A protein surface that mixes charged groups with exposed hydrocarbon sets a binder two tasks: to find partners for the charges it takes out of water, and to fit closely against the nonpolar parts between them. The site here, on thioredoxin domain-containing protein 17 from Miridae, is such a surface, formed from helices and loops. The binder is a 118-residue nanobody. All structures and outcomes described are predictions from a model, and none has been checked by experiment.

Target sequence: MSIEKHTESDFCKVTELADNLDGKGDSVFLLFMASRREDGVRWCPDCVKAEPVIDGFLEKCSLTKNAHLIVVDLEKTYLRDPTNPYYTSEKFCLRKVPTLMAWNGTIKLEEEDCMSESLLKNLFQCVL

Starting nanobody: QVQLVESGGGLVQAGGSLRLSCAASGSIFSNYDMGWYRQAPGKERELVAAIWADDGKTYYADSVKGRFTISRDNAKNTVYLQMNSLKPEDTAVYYCAALDTVTIRAYWGQGTQVTVSS

Modelled complex:
Amino acid sequence: MSIEKHTESDFCKVTELADNLDGKGDSVFLLFMASRREDGVRWCPDCVKAEPVIDGFLEKCSLTKNAHLIVVDLEKTYLRDPTNPYYTSEKFCLRKVPTLMAWNGTIKLEEEDCMSESLLKNLFQCVL
Amino acid sequence: QVQLVESGGGLVQAGGSLRLSCAASGSIFSNYDMGWYRQAPGKERELVAAIWADDGKTYYADSVKGRFTISRDNAKNTVYLQMNSLKPEDTAVYYCAALDTVTIRAYWGQGTQVTVSS
């Protein structure tokens, strides 16, 4: 089995999608990323570096249960606005991109940690 | 740690001007993204203008572009919001906010009332 990817940005749509998939008994992961500029390049260099590493890791995986990756694209001005609901939510407490976390977990991989194969294995262990 | 104190609010006729000030105390001011937010009764707090610590660039909400100007004076640890061509819909409590670019912690002032009458 391979992970199913979703792209969404709106807080309510992300949380509704994650909640619905979790309610089916599927595993849900969230990847917060810098949105793309008009030239197609993400505004955060760390996201540019991490994306192929995360994608390559997930392509190699043989999953034992249904799993979903919700890629949440965020504008720079939105992320740097501390009134945004991802910042204020106790569940997410979002500060940086890239950030990768399980919907039902407490561990967040931030920035360069998103490129560590050992940390990725640990985060996705429940579906491997 | 930083404390923020807003001033300069008040009552003004439509078409008039006000200048808000936000004095910061405590930590090094130059490390903070500074912003002005406003909240009208029954509405959510919204970002009005910001000035970024890293590049000094400014952001304005579409509703205030061309009318409002944010600036900072690092020597006085103060950020300003010059508000021109004021409209009744600009009526709100205006809050100064600071975002520490290292810890990503937000600090808020207590707010200053701006009322624009027709």
């Amino acid at each position: 089995m391979s992970i199913e990817k979703h792209t969404e940005s709106d807080f309510c749509k992300v949380t509704e999608l994650a909640d619905n998939l979790d309610g089916k008994g599927d595993s849900v992961f969230l990847l917060f990323m810098a949105s793309r500029r008009e030239d197609g390049v993400r505004w955060c260099p760390d996201c540019v570096k991490a994306e192929p590493v995360i994608d390559g890791f997930l392509e190699k995986c043989s999953l034992t249960k249904n799993a979903h990756l919700i890629v949440v694209d965020l504008e720079k001005t939105y992320l740097r606005d501390p009134t945004n609901p991802y910042y204020t939510s106790e569940k997410f407490c979002l500060r940086k991109v890239p950030t990768l976390m399980a919907w039902n977990g407490t561990i967040k991989l931030e920035e360069e940690d998103c490129m560590s194969e050992s940390l990725l294995k640990n985060l996705f262990q429940c579906v491997l | 740690q930083v404390q923020l104190v807003e001033s300069g609010g008040g009552l003004v006729q439509a078409g008039g001007s006000l200048r808000l000030s936000c004095a910061a105390s405590g930590s090094i001011f130059s490390n903070y993204d500074m912003g002005w937010y406003r909240q009208a009764p029954g509405k959510e707090r919204e970002l009005v203008a910001a000035i970024w610590a890293d590049d000094g660039k400014t952001y304005y909400a579409d509703s205030v572009k061309g009318r409002f100007t944010i600036s900072r004076d690092n020597a006085k640890n103060t950020v300003y919001l010059q508000m021109n061509s004021l409209k009744p819909e600009d009526t709100a409590v205006y809050y100064c906010a600071a975002l520490d670019t290292v810890t990503i912690r937000a600090y808020w002032g207590q707010g200053t009332q701006v009322t624009v009458s027709s």

Numbering runs sequentially along each chain and follows no antibody scheme. At the start, the binder's D33 (CDR1) and D54 (CDR2) form salt bridges with the target's R80, which also touches the binder's W52 and L99. In the framework, Y37 hydrogen-bonds to the target's D81, and Y37 and W108 rest against its T83. CDR3 makes backbone hydrogen bonds to the target's Y87. Each design is made from, and compared with, the best one so far, called the template.

The predicted outcome of A106→M, in CDR3, is a loss of binding. The alanine sits against the target's P82 while its backbone hydrogen-bonds to the target's Y87. With methionine, the binder has no reliable placement. A long side chain may not fit where the backbone comes so close to the target.

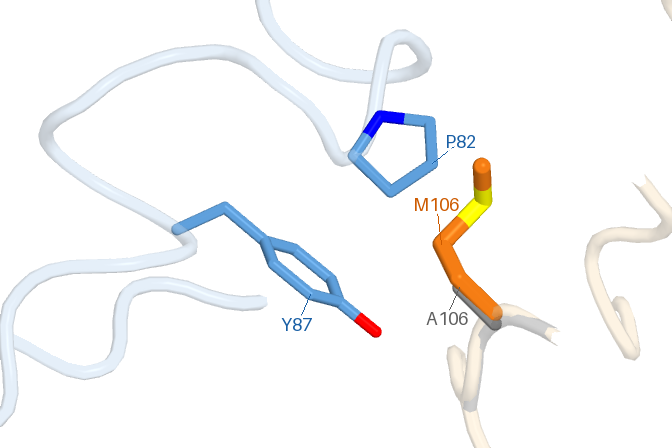
A106→M laid onto the template's pose near P82 and Y87, with the old side chain gray, the new one orange and target residues blue. In every panel, a dashed line is a polar contact in that particular model; the text follows the consensus of the predictions, so the two can differ.

Carrying D54→Y in CDR2 and L99→D in CDR3, the nanobody is predicted to bind more weakly than the template. Both original residues meet the target's R80, D54 through charge and L99 through nonpolar contact, and the variant has no dependable pose. Moving the acid to position 99 evidently does not preserve that arrangement, though either change could be responsible.

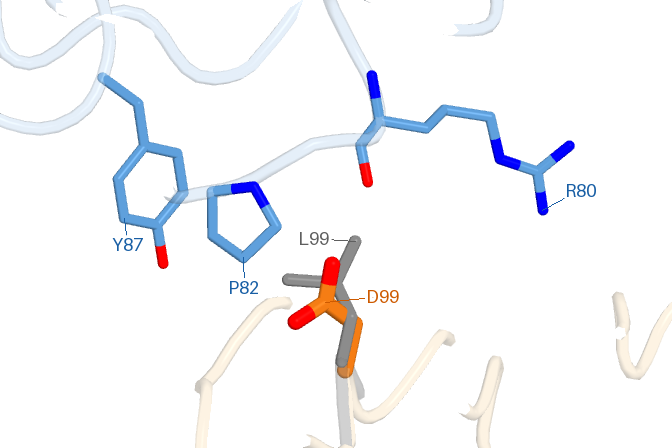
L99→D laid onto the template's pose, with the target's R80, P82 and Y87.

Under A106→T, computed affinity goes down. Alanine's contacts with the target's P82 and Y87 again give way to an uncertain pose. Threonine is much shorter than methionine but branches next to the backbone, so the two results suggest room for little more than a methyl group.

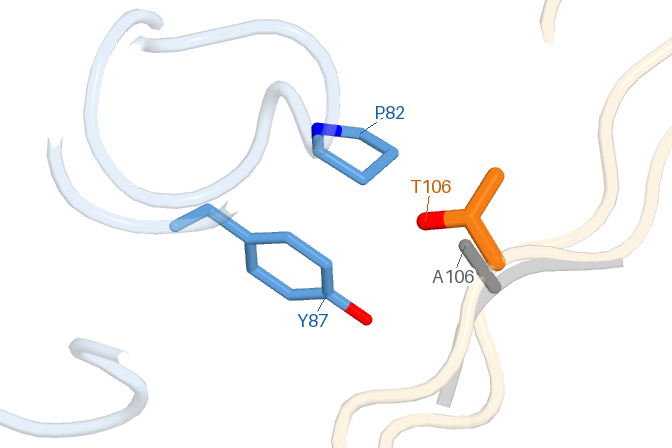
A106→T laid onto the template's pose, beside the target's P82 and Y87.

Think of L99→M with T101→V, both in CDR3, as a predicted downgrade to binding. L99 lies against the target's R80, whereas T101 has no consistent partner. Both changes look mild, yet the binder's position becomes unclear. Flexible methionine may fill leucine's space less well, but its effect cannot be separated from the valine's.

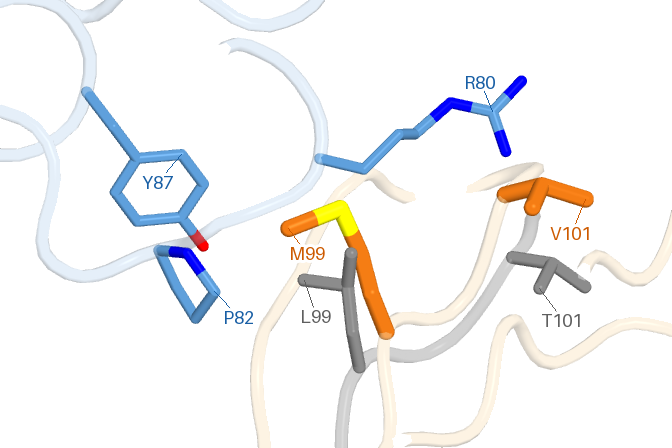
L99→M and T101→V, with the target's R80, P82 and Y87.

The modelled outcome of three CDR3 changes, L99→E, I104→L and R105→Q, is weaker binding. In the template, L99 touches the target's R80, I104 lies against R95 and makes a backbone hydrogen bond to Y87, and R105 grazes Y87. The variant yields no trustworthy pose. An acid near R80 looks attractive, but it may forfeit contact with arginine's hydrocarbon stem. The other two changes could also contribute. The starting nanobody remains the template.

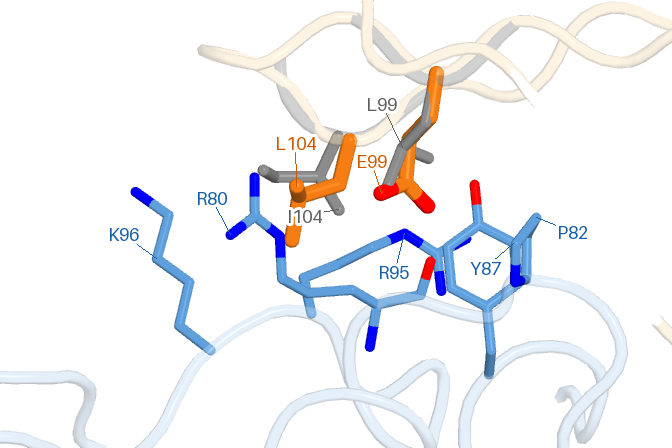
I104→L and L99→E laid onto the template's pose, with the target's R80, P82, Y87, R95 and K96.

With W52→L in CDR2, the nanobody is expected to bind more strongly, and this design becomes the template. Tryptophan lies against the target's T77 and R80, while leucine makes no lasting contact at this stage, so added contact does not explain the gain. One possibility is that the large ring hinders the neighbouring residues as they settle against the target's helix.

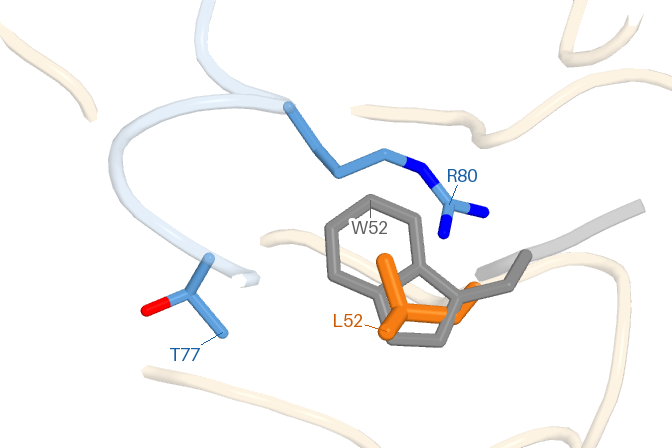
W52→L, near the target's T77 and R80.

Under R105→F in CDR3, predicted affinity falls, and the change is dropped. The arginine only brushes the target's Y87. Phenylalanine could in principle stack with that ring, but the binder instead loses its well-defined pose. So faint an original contact does little to explain the result.

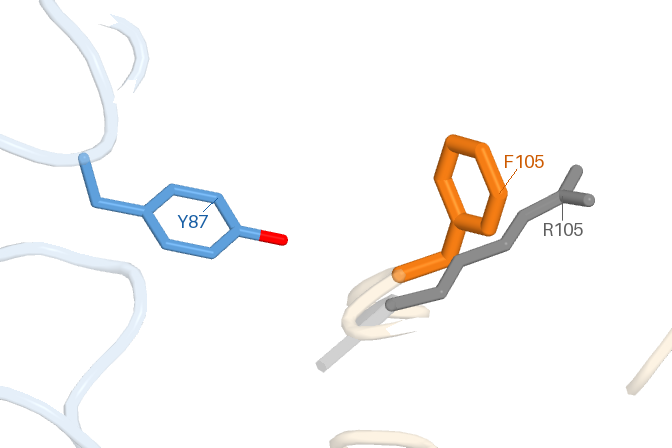
R105→F, beside the target's Y87.

Count D54→Y with Y59→S, both in CDR2, as a large downgrade to modelled binding. In the current template, D54 forms a salt bridge with the target's K76, and Y59 rests on its T77. The changes remove a negative charge and a broad ring, leaving no reliable pose. Both designs containing Y54 fare worse, which points to a need for the acid, although neither isolates it.

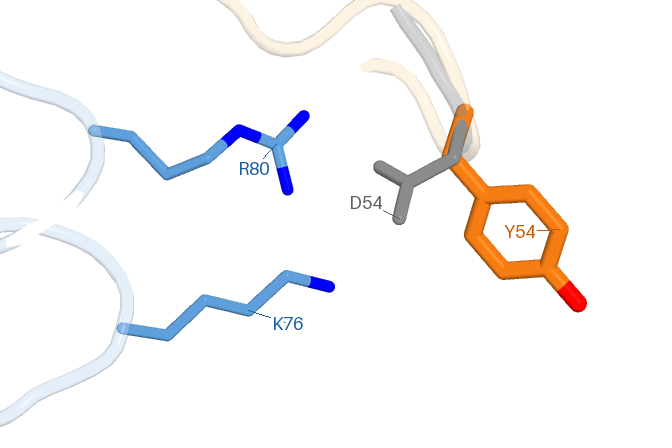
D54→Y laid onto the template's pose, with the target's K76 and R80.

The computed outcome of I104→Y, in CDR3, is a gain in binding, and the tyrosine enters the template. The backbone hydrogen bond to the target's Y87 survives, and the side chain now reaches K96 as well as R95. An aromatic face suits such neighbours because it can lie along their hydrocarbon stems and attract their positive ends. Elsewhere, the binder's D55 gains a salt bridge with the target's K76, so the benefit may extend beyond the changed residue.

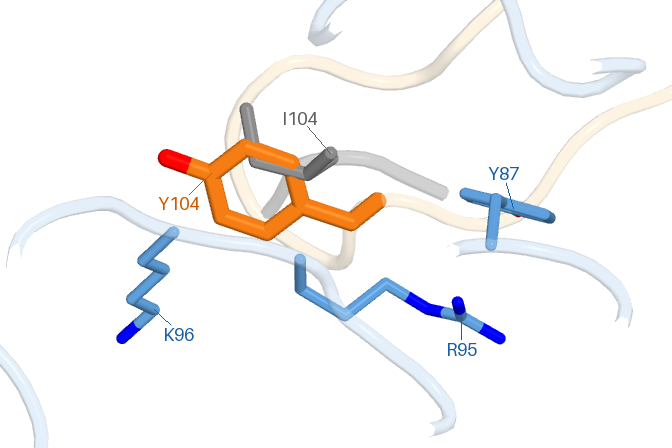
I104→Y, with the target's Y87, R95 and K96.

Carrying Y32→L in CDR1 and Y104→F in CDR3, the nanobody is predicted to be a stronger binder, and both changes are kept. Neither residue at position 32 touches the target steadily. F104 retains the contacts with the target's R95 and K96 and the backbone bond to Y87, so the tyrosine hydroxyl appears dispensable. The contacts reveal neither the source of the gain nor which change supplies it.

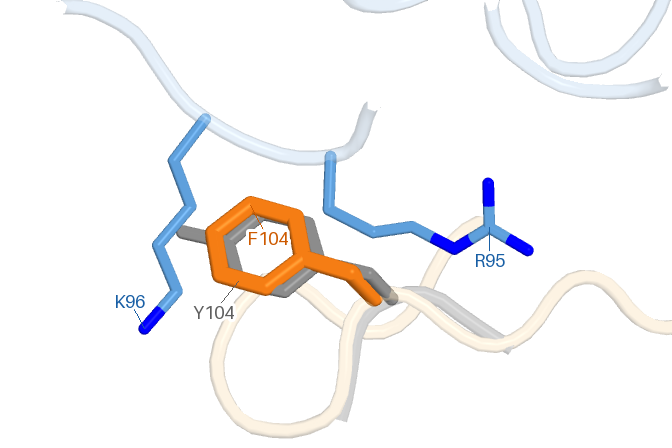
Y104→F, against the target's R95 and K96.

Under Y59→T in CDR2, together with T101→I and R105→T in CDR3, expected affinity goes up, and all three pass into the template. T59 only skims the target's T77, on which tyrosine rested fully. I101 lies against the target's R80, which threonine hardly reached, and position 105 keeps its faint touch on Y87. The binder's L52 now also meets R80, and its K57 meets T77. Closer nonpolar contact around R80 is a plausible cause, as is losing a positive charge near a basic site, but no one change can take the credit.

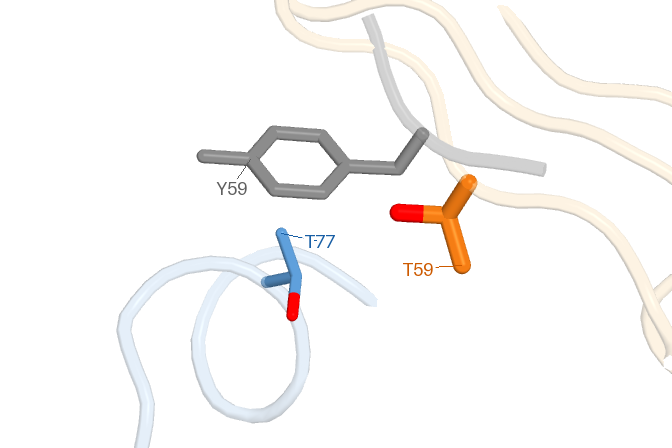
Y59→T, beside the target's T77.

Think of I101→A in CDR3 as a downgrade to predicted binding. Isoleucine rests against the target's R80, and alanine scarcely reaches it. This single change supports the idea that position 101 needs enough hydrocarbon to cover part of the arginine. I101 stays.

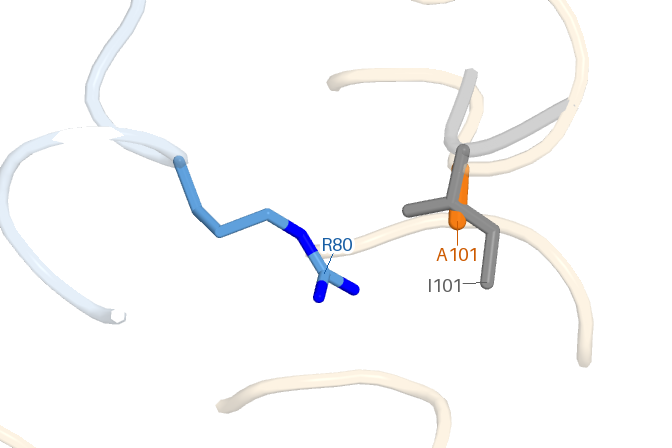
I101→A, next to the target's R80.

The predicted outcome of D55→Y, in CDR2, is a loss of binding. Aspartate pairs with the target's K76, whereas tyrosine finds no steady partner. The binder's L52 also loses touch with K76, and its K57 with the target's T77. The salt bridge therefore seems to help hold this stretch of CDR2 against the helix, and D55 is retained.

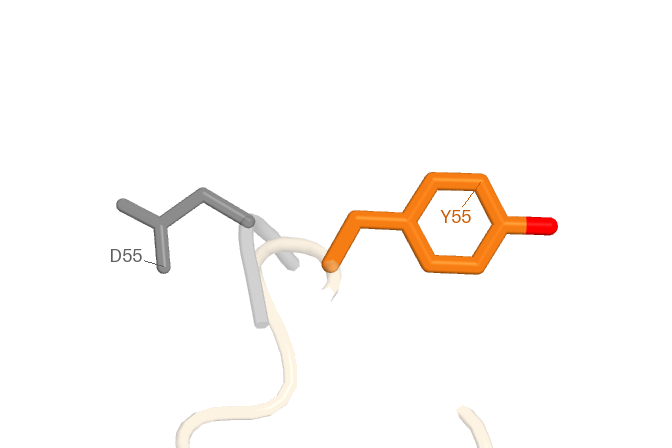
D55→Y, with the old binder laid onto the new pose and no target residue close enough to be drawn.

Carrying D55→E in CDR2 with I101→V and F104→L in CDR3, the nanobody is computed to bind far more weakly than the template. Glutamate keeps the charge but loses the salt bridge to the target's K76, perhaps because its extra carbon misplaces the acid. V101 still touches the target's R80, and L104 keeps the contacts with R95 and K96 and the backbone bond to Y87. These smaller side chains may cover their partners less fully, so the loss cannot be pinned on the salt bridge alone.

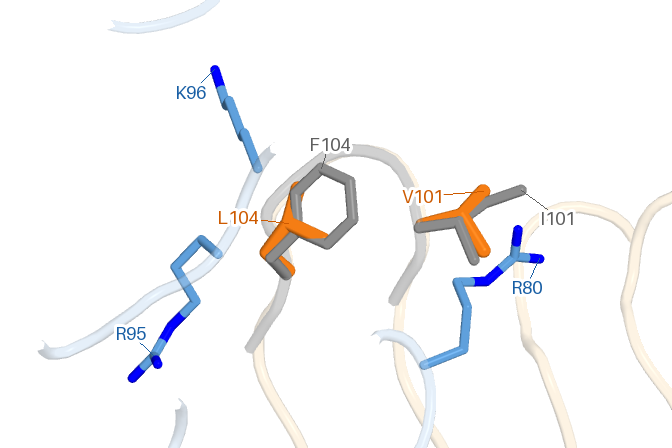
F104→L and I101→V, with the target's R80, R95 and K96.

Under D33→E in CDR1, modelled affinity drops sharply. D33 forms a salt bridge with the target's R80, and with glutamate the binder has no dependable pose. Since the charge is the same, the likely problem is reach: one more carbon may push the acid out of position in the crowded space around R80.

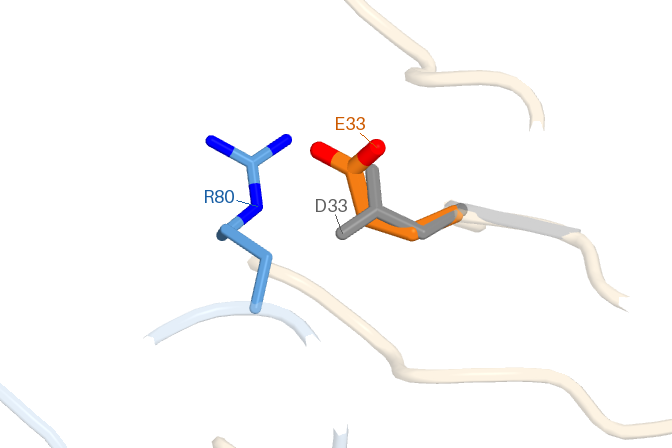
D33→E laid onto the template's pose, facing the target's R80.

Consider L52→W, which restores the starting residue in CDR2, a large downgrade to expected binding. Leucine touches the target's K76 and R80, while tryptophan touches K76 and T77. The binder also loses the salt bridge from its D55 to K76 and the contact of its K57 with T77. This agrees with the earlier comparison at position 52 and suggests that the bulky ring displaces its neighbours. Leucine stays.

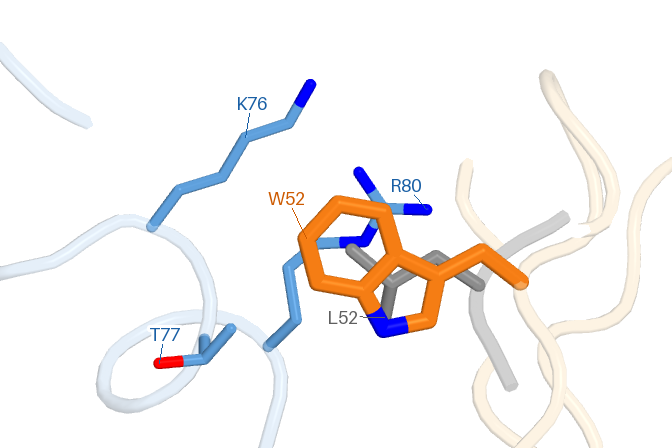
L52→W, with the target's K76, T77 and R80.

The best design overall carries Y32→L, W52→L, Y59→T, T101→I, I104→F and R105→T. It is predicted to bind far better than the starting nanobody, and its interface is modelled with confidence.

Final nanobody: QVQLVESGGGLVQAGGSLRLSCAASGSIFSNLDMGWYRQAPGKERELVAAILADDGKTTYADSVKGRFTISRDNAKNTVYLQMNSLKPEDTAVYYCAALDIVTFTAYWGQGTQVTVSS

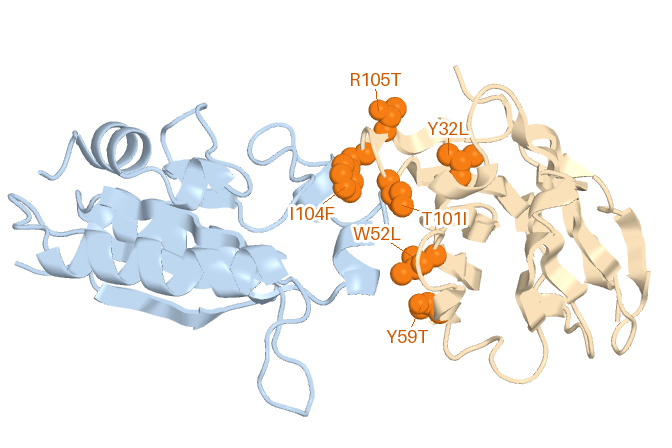
The whole final complex, with the target pale blue, the binder pale orange and side chains that differ from the start as orange spheres.

The predictions favor a binder that meets the target's K76 and R80 with short acids and close nonpolar contact. D33 pairs with R80, D55 with K76, and D54 with both. Leucine at 52, leucine at 99 and isoleucine at 101 lie against R80, although position 99 is only ever changed in combination. Against the target's R95 and K96, the preference is for an aromatic ring at binder position 104, with no apparent need for a hydroxyl. Position 106 favors alanine, whose small size probably lets the backbone bond to the target's Y87. The binder's Y37 and W108 complete the interface at the target's D81 and T83, and its K57 touches T77, but no design tests alternatives to them.

The predictions argue against lengthening or removing the binder's acids, adding bulk at 52 or 106, trimming 101 to alanine, and placing phenylalanine at 105. Designs with an acid at 99 also fare worse, so even this positively charged site seems to reward a negative charge only where it sits at the right distance and leaves the nonpolar contacts intact.